Q: The target is a bacterial YcfA family protein: MPKLPRVSTQKTVKTLEKLGFVQIRQKGSHLILKKQLKSEEGKIIEVGCVIPLQRKTLTVGTLKNILN

The starting design is an 83-residue minibinder: HPRAAIEVAERELASPGLGEFVRRMAEVARDSPEVRAAVYATVLISIDPERGRRVIERLERAFENNPAGRRFLRELRAYYDSQ

A model of the two together, with the target as the first chain:
Amino acid sequence: MPKLPRVSTQKTVKTLEKLGFVQIRQKGSHLILKKQLKSEEGKIIEVGCVIPLQRKTLTVGTLKNILN
Amino acid sequence: HPRAAIEVAERELASPGLGEFVRRMAEVARDSPEVRAAVYATVLISIDPERGRRVIERLERAFENNPAGRRFLRELRAYYDSQ
């Protein structure tokens, strides 16, 4: 059974997904998510977020399965 | 103090007009200060790398007694330093 020693990482990704971030890909030990944010002035800002996973390999799909 | 450092990050994000994002984060992750810290740091550094690094350093110091949060922030900073 995969350990979940990085529970904060799993929660961080789920929180970002609740905010509309989409997992784009894994680059090494880092997960890349992206979202377009709308500022209060109406300007569209594309934000890329990088989440260090502290493990070398993750399966494509869900972080929950990877962090099990 | 993690709360004080998190409030600084929130002000830094509100300044470029992301106040709605900050309010939503506080609501969704109220009980997870390390999650809030991580998200604010990664969003801010993606928009403004110099400001983001300063916020990460402040957060890292504030999480001295929270090893999981501190380790996460250290790895985030190292990733951006290597880019």

How does it sit on the target?

A: Structures and binding changes alike are computed predictions, not measurements. The binder's helix 3 lies along a target strand, where its Thr42 and Ser46 hydrogen-bond to the backbone of target Val50 and Gly48. Helix 2 covers target Thr15, Lys18 and Leu19, while helix 5 rests on target His30, Val50, Ile51 and Pro52. In a binder loop, Gly17 pairs backbone to backbone with target Glu40.

Q: Which is predicted to bind more tightly, the starting design or its Ala68→Gly variant?

A: The variant, by a wide margin, and it becomes the baseline. Neither residue at this helix 5 position keeps a steady contact with the target, so the contacts don't explain the gain.

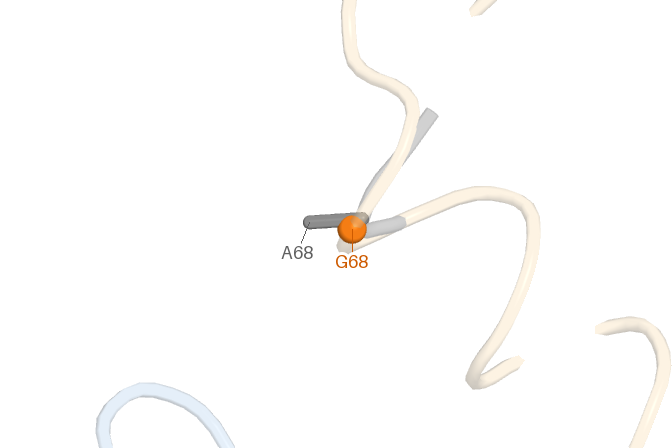
Ala68→Gly, with the old side chain gray and the new orange; target residues, blue in close-ups, are too distant to appear here. Each close-up shows one of several predicted models, with close polar atoms joined by dashes; the description keeps to bonds found in a majority of the models.

Q: Is Ser32→Tyr with Phe72→Thr predicted to be better, worse or a tie?

A: Far worse. In the baseline, loop residue Ser32 only grazes target Lys11, while Phe72 in helix 5 lies against target Ile51 and Pro52. The variant has no reliable placement. Losing an aromatic ring over that hydrophobic patch is a plausible cause, but the two mutations can't be separated.

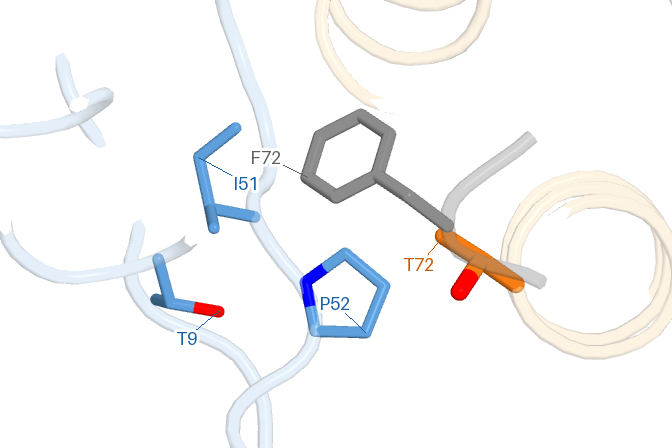
Phe72→Thr, with target Thr9, Ile51 and Pro52.

Q: What happens to predicted binding with Val28→Leu?

A: It weakens. Val28 in helix 2 rests on target Lys18, and leucine reaches target Thr15 and Leu19 as well. The larger side chain may crowd the meeting of the two helices.

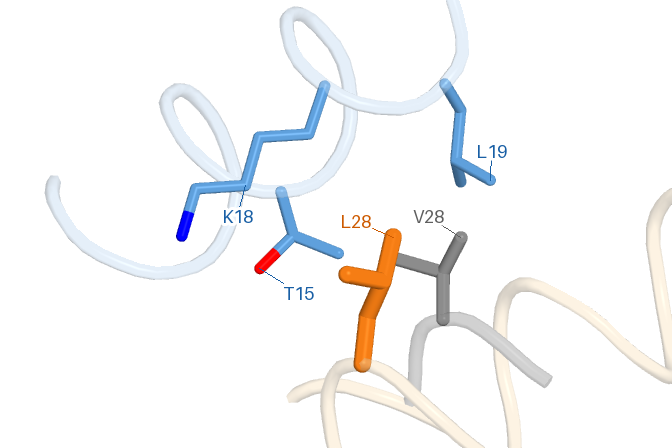
Val28→Leu, with target Thr15, Lys18 and Leu19.

Q: Which is expected to bind more tightly, Ala38→Leu or the baseline?

A: The baseline. Alanine and leucine at this helix 3 position both just brush target Thr12, so the added bulk gains no real packing. The contacts don't show why it costs anything.

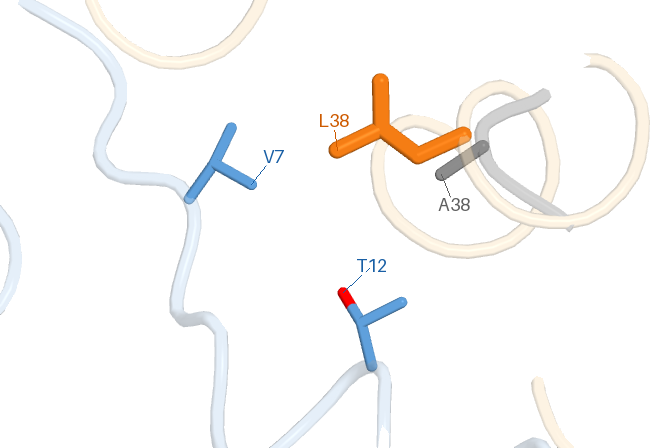
Ala38→Leu, with target Val7 and Thr12.

Q: How does the prediction rate Pro16→Leu: better, worse or tied?

A: Better, and it joins Gly68 in the baseline. At the end of helix 1, proline skims target Ser39 and Glu41, whereas leucine skims target Ser39 and Ile45. Elsewhere, binder Glu20 gains a backbone hydrogen bond to target Glu40 and binder Ile47 reaches target Ile45, though binder Val28 leaves target Lys18. Removing proline's rigid ring may let the neighboring loop settle more comfortably.

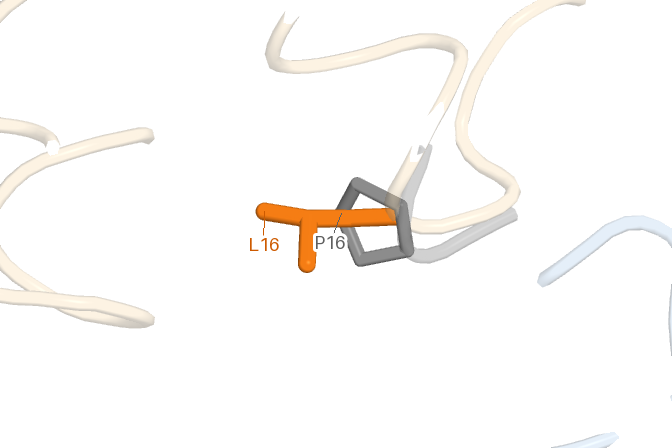
Pro16→Leu, with no target residue near enough to draw.

Q: What is Glu75→Asp expected to do to binding?

A: Weaken it greatly. Both side chains sit against target Pro52 from helix 5, so the contacts leave the loss unexplained. Aspartate keeps the charge but is one carbon shorter, which suggests that reach matters.

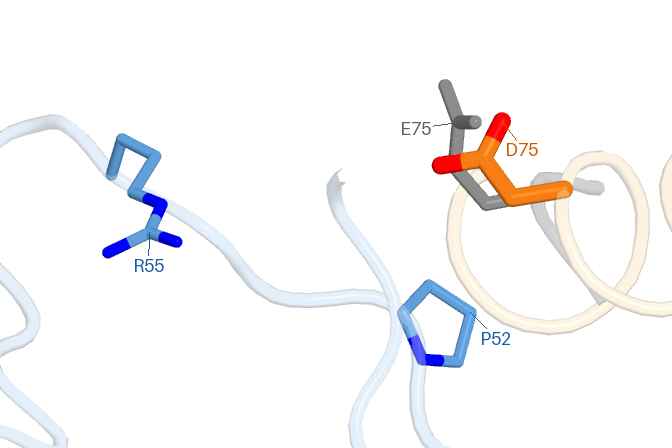
Glu75→Asp, with target Pro52 and Arg55.

Q: Between Ile47→Trp and the baseline, which has the tighter predicted binding?

A: The baseline, by far. Ile47 in helix 3 nestles against target Ile45 and Val47, and the tryptophan design can't be placed with confidence. Its double ring is probably too large to fit beside that strand.

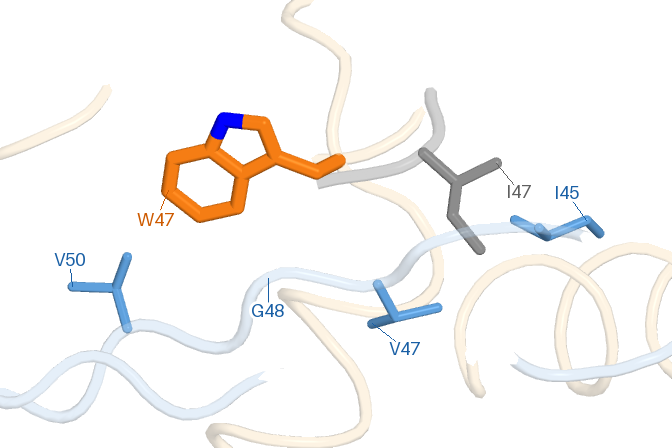
Ile47→Trp overlaid on the earlier pose, with target Ile45, Val47, Gly48 and Val50.

Q: Better, worse or level: what is the prediction for Glu34→Ile with Glu75→Val?

A: Much worse. Glu34 in helix 3 lightly touches target Ser8 and Lys11, and binder Glu75 rests on target Pro52. With both acids swapped for branched hydrophobic residues, no dependable binding arrangement emerges. Neither mutation can be blamed alone.

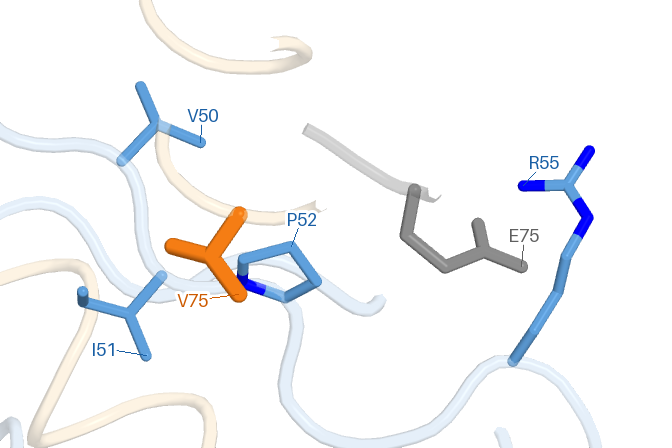
Glu75→Val overlaid on the earlier pose, with target Val50, Ile51, Pro52 and Arg55.

Q: How does modelled binding respond to Gly17→Asn?

A: It drops sharply. Asparagine keeps the loop's backbone bond to target Glu40 and adds packing and a hydrogen bond with target Glu41. However, binder Leu18 loses target Ile45, and binder Glu20 loses its bond to Glu40. Glycine may permit a loop shape that serves those neighbors better.

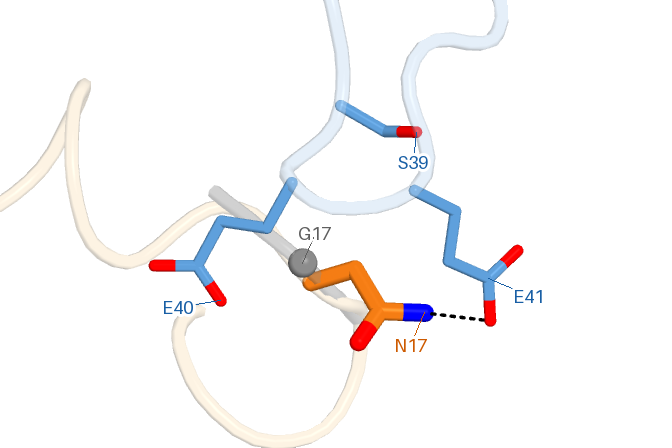
Gly17→Asn, with target Ser39, Glu40 and Glu41.

Q: Compare Leu18→Val plus Glu34→Tyr with the baseline. Which is predicted to hold tighter?

A: The baseline, by a long way. Leu18 in helix 2 contacts target Leu37 and Ile45, while binder Glu34 only skirts target Ser8 and Lys11. The variant's position is uncertain. Valine may be too short for that hydrophobic pair, although the tyrosine could also contribute.

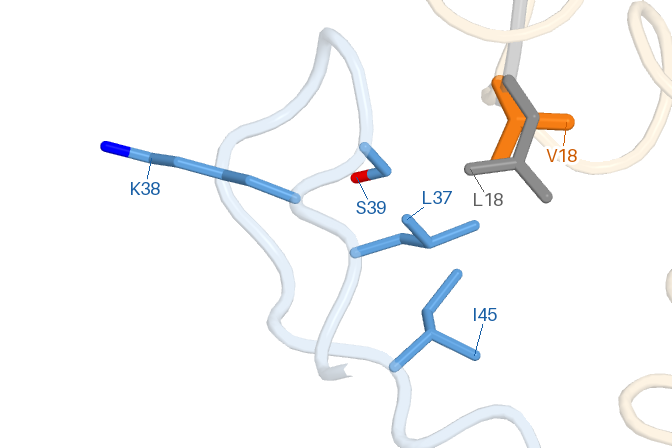
Leu18→Val overlaid on the earlier pose, with target Leu37, Lys38, Ser39 and Ile45.

Q: Is Tyr79→Thr computed to be better, worse or equivalent?

A: Far worse. Tyr79 in helix 5 lies against target His30 and Val50, whereas threonine offers only a hydrogen bond to His30. The binder shifts: its Leu18 loses target Ile45, its Phe21 loses the target's own Phe21, and its Thr42 loses the bond to target Val50. The ring seems to help seat the whole interface.

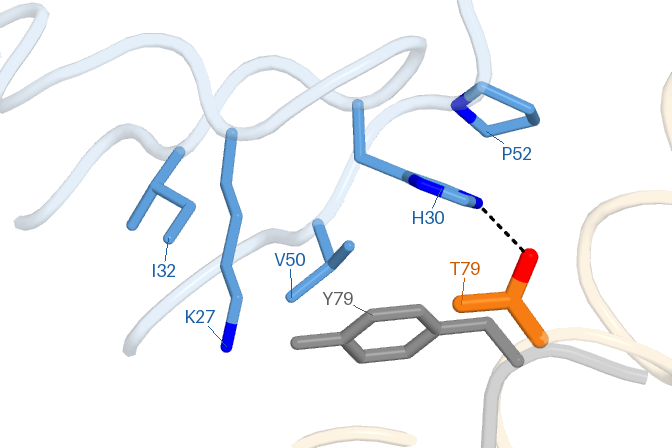
Tyr79→Thr, with target Lys27, His30, Ile32, Val50 and Pro52.

Q: What happens to predicted binding if we go with Gly19→Lys?

A: It gets much weaker. Glycine, early in helix 2, hardly meets target Glu40. Lysine leans on it, but Glu40 loses its hydrogen bond with binder Glu20 and its salt bridge with binder Arg23. Binder Leu18 also leaves target Ile45, while binder Val28 regains target Lys18. Despite its complementary charge, lysine appears to displace better interactions.

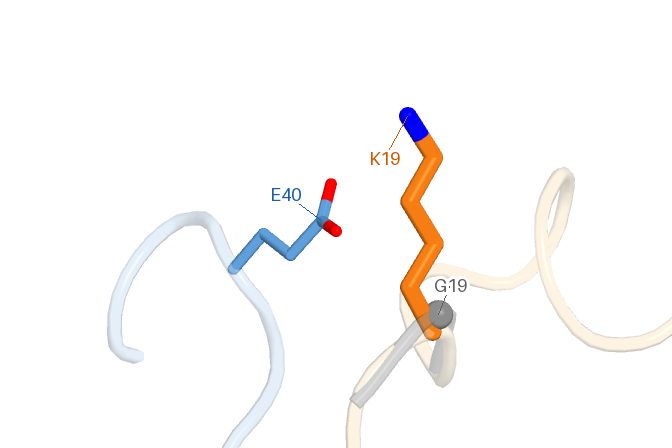
Gly19→Lys, with target Glu40.

Q: Which does the prediction favor, Ser32→Tyr with Ile47→Leu or the baseline?

A: The baseline, strongly. There, binder Ser32 grazes target Lys11 and binder Ile47 fits against target Ile45 and Val47. The variant finds no convincing fit. Bulk in the loop or altered branching in helix 3 could be responsible. Both designs carrying Tyr32 fare badly, but neither isolates it.

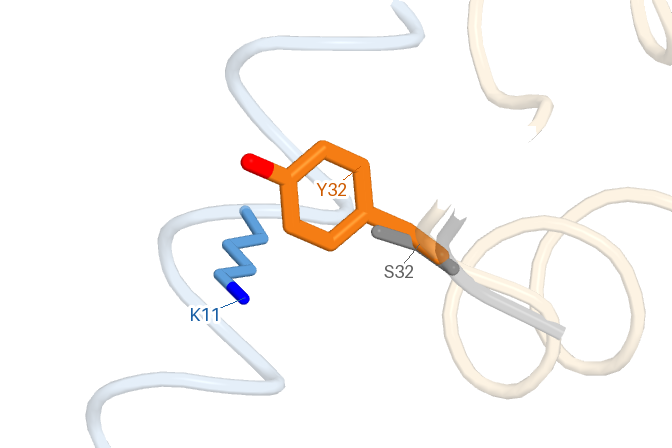
Ser32→Tyr overlaid on the earlier pose, with target Lys11.

Q: Would you tag Thr42→Ala as a predicted gain, loss or tie?

A: A large loss. Thr42 in helix 3 presses on target Cys49 and hydrogen-bonds to the backbone of target Val50. With alanine, the binder has no trustworthy placement. Alanine lacks the hydroxyl and some of the bulk, so an anchor on the strand is probably gone.

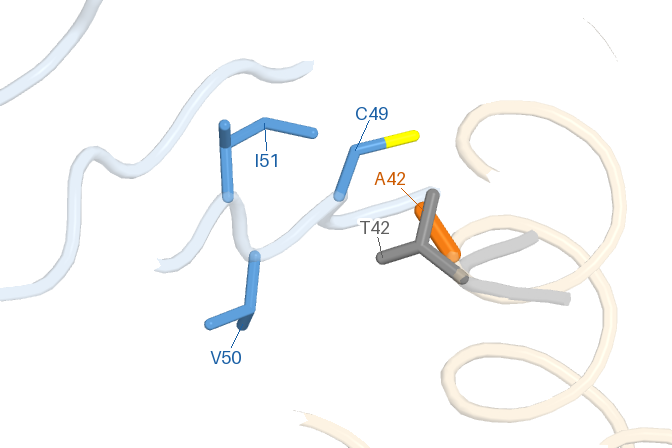
Thr42→Ala overlaid on the earlier pose, with target Cys49, Val50 and Ile51.

Q: What does Glu75→Gln do to computed binding?

A: It weakens it severely. Glutamine barely reaches target Pro52, where glutamate packs. Binder Leu18 and Phe21 lose target Ile45 and Leu37 respectively, and binder Thr42 loses its bond to target Val50. Since glutamine keeps the length and aspartate keeps the charge, this position seems to need both.

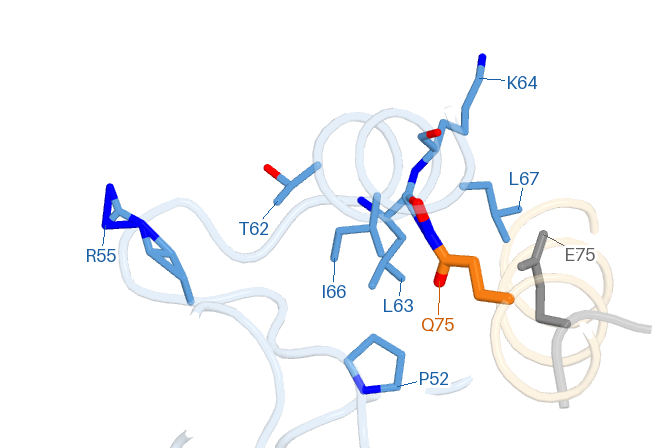
Glu75→Gln, with target residues including Pro52 and Arg55.

Q: Set Leu16→Met with Glu75→Tyr against the baseline. Which is expected to bind better?

A: The baseline, by a large margin. Its Leu16 only brushes target Ser39 and Ile45, and its Glu75 sits on target Pro52. The variant can't be positioned reliably. Losing glutamate is the likelier cause, given the single mutations there, though methionine's effect is unknown.

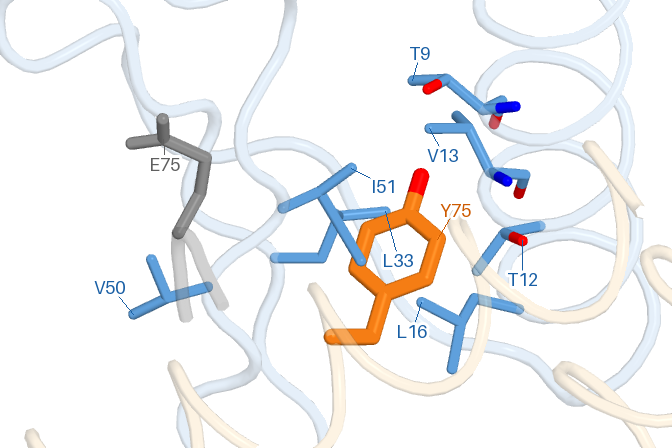
Glu75→Tyr overlaid on the earlier pose, with target residues including Thr12, Val50 and Ile51.

Q: Does Phe21→Leu with Asn65→Gly come out better, worse or even in the prediction?

A: Much worse. The binder's Phe21 in helix 2 spans target Leu19, Phe21 and Leu37, while leucine keeps only Leu19. Binder loop position 65 has no lasting target contact either way. Target Ile45 also loses binder Leu18 and Ile47, and target Glu40 loses its bond to binder Glu20. The missing ring may account for this, but a looser loop could contribute.

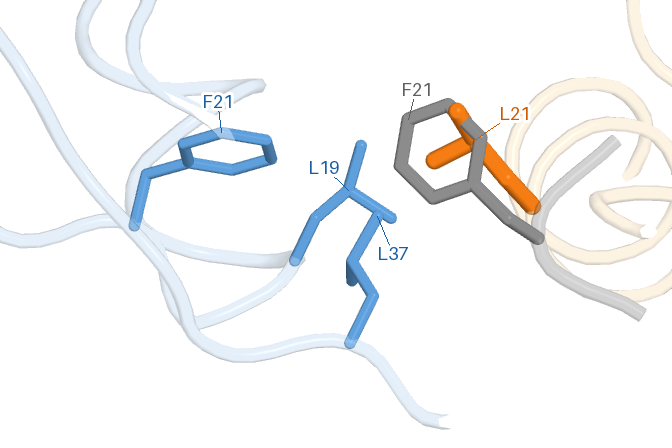
Phe21→Leu, with target Leu19, Phe21 and Leu37.

Q: What is the expected effect of Leu44→Ile?

A: Binding is predicted to fall steeply. Leu44 in helix 3 makes no steady target contact, yet the variant has no clear seat on the target, so the contacts give no explanation. Isoleucine branches closer to the backbone and may disturb the binder's own packing.

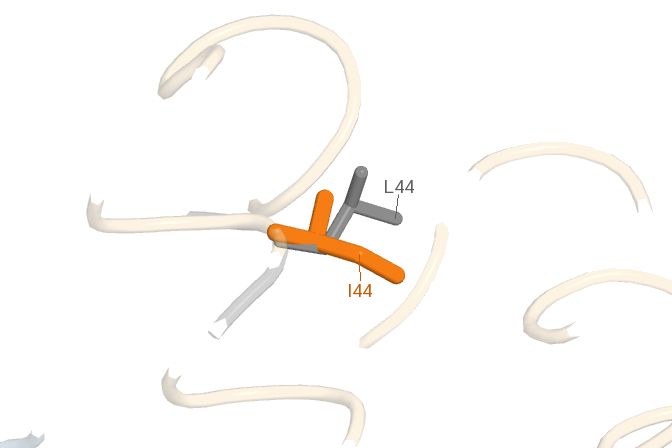
Leu44→Ile overlaid on the earlier pose, with no target residue near enough to draw.

Q: Which is predicted to bind more tightly, Ala38→Leu with Tyr80→Leu or the baseline?

A: The variant, which becomes the baseline. Leu38 in helix 3 grazes target Ser8 as well as Thr12, and Leu80 in helix 5 gives up tyrosine's contact with target Val50. Meanwhile, binder Ser46 and Leu76 gain packing against target Gly48 and Pro52 respectively. Ala38→Leu alone is unfavorable on an earlier baseline, so the benefit may come from Leu80 or from the combination.

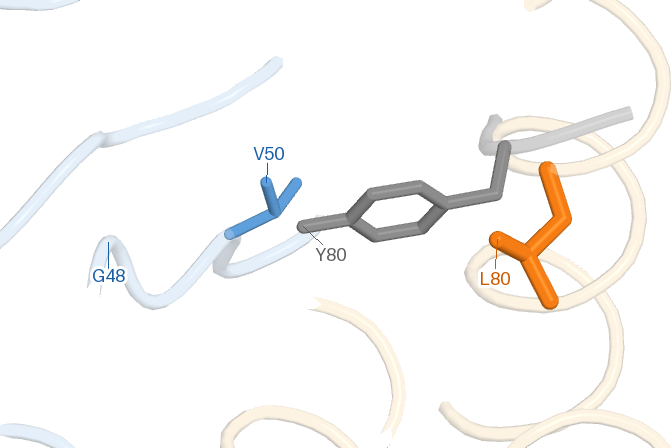
Tyr80→Leu, with target Gly48 and Val50.

Q: Which design ranks best overall?

A: The one carrying Pro16→Leu, Ala38→Leu, Ala68→Gly and Tyr80→Leu. It is predicted to bind far better than the start, with a confidently modelled interface.

Its sequence is: HPRAAIEVAERELASLGLGEFVRRMAEVARDSPEVRALVYATVLISIDPERGRRVIERLERAFENNPGGRRFLRELRAYLDSQ

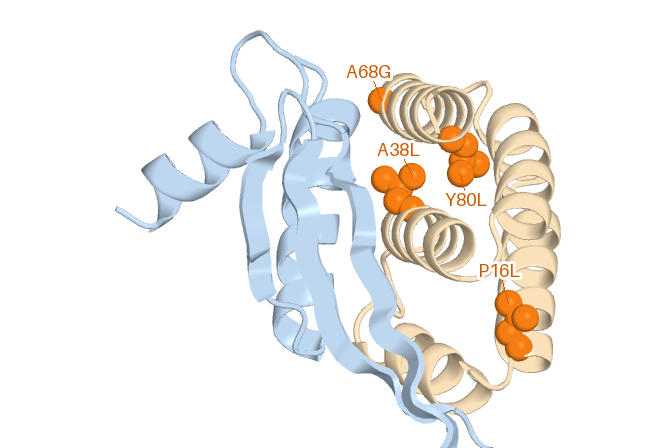
The final complex, with the target pale blue, the binder pale orange and side chains that differ from the start as orange spheres.

Q: What does this target want from a binder?

A: The predictions favor a helix along the target's Val47 to Val50 strand, with small hydroxyl side chains, binder Thr42 and Ser46, bonding to its backbone. Beside them, a moderate-sized hydrophobic residue, binder Ile47, covers target Ile45 and Val47.

On one flank, they favor large hydrophobic side chains, binder Leu18 and Phe21, over the patch around target Leu19 and Leu37. Glycines at binder positions 17 and 19 seem to let binder Glu20 and Arg23 engage target Glu40. On the other flank, they favor the binder's aromatic Phe72 and Tyr79 around target His30 and Val50 to Pro52, with glutamate specifically at binder position 75. The evidence for binder Leu18, Phe21 and Phe72 comes from paired mutations, and that for Ser46 from contacts alone.

The predictions disfavor extra bulk at binder positions 17, 19, 28 and 47, and trimming binder Thr42 or Tyr79. Positions with little or no target contact matter too: the favored binder has Gly68, Leu16 and the Leu38 and Leu80 pair, and keeps Leu44. A new local contact is no guarantee of tighter predicted binding, especially when neighboring contacts are lost.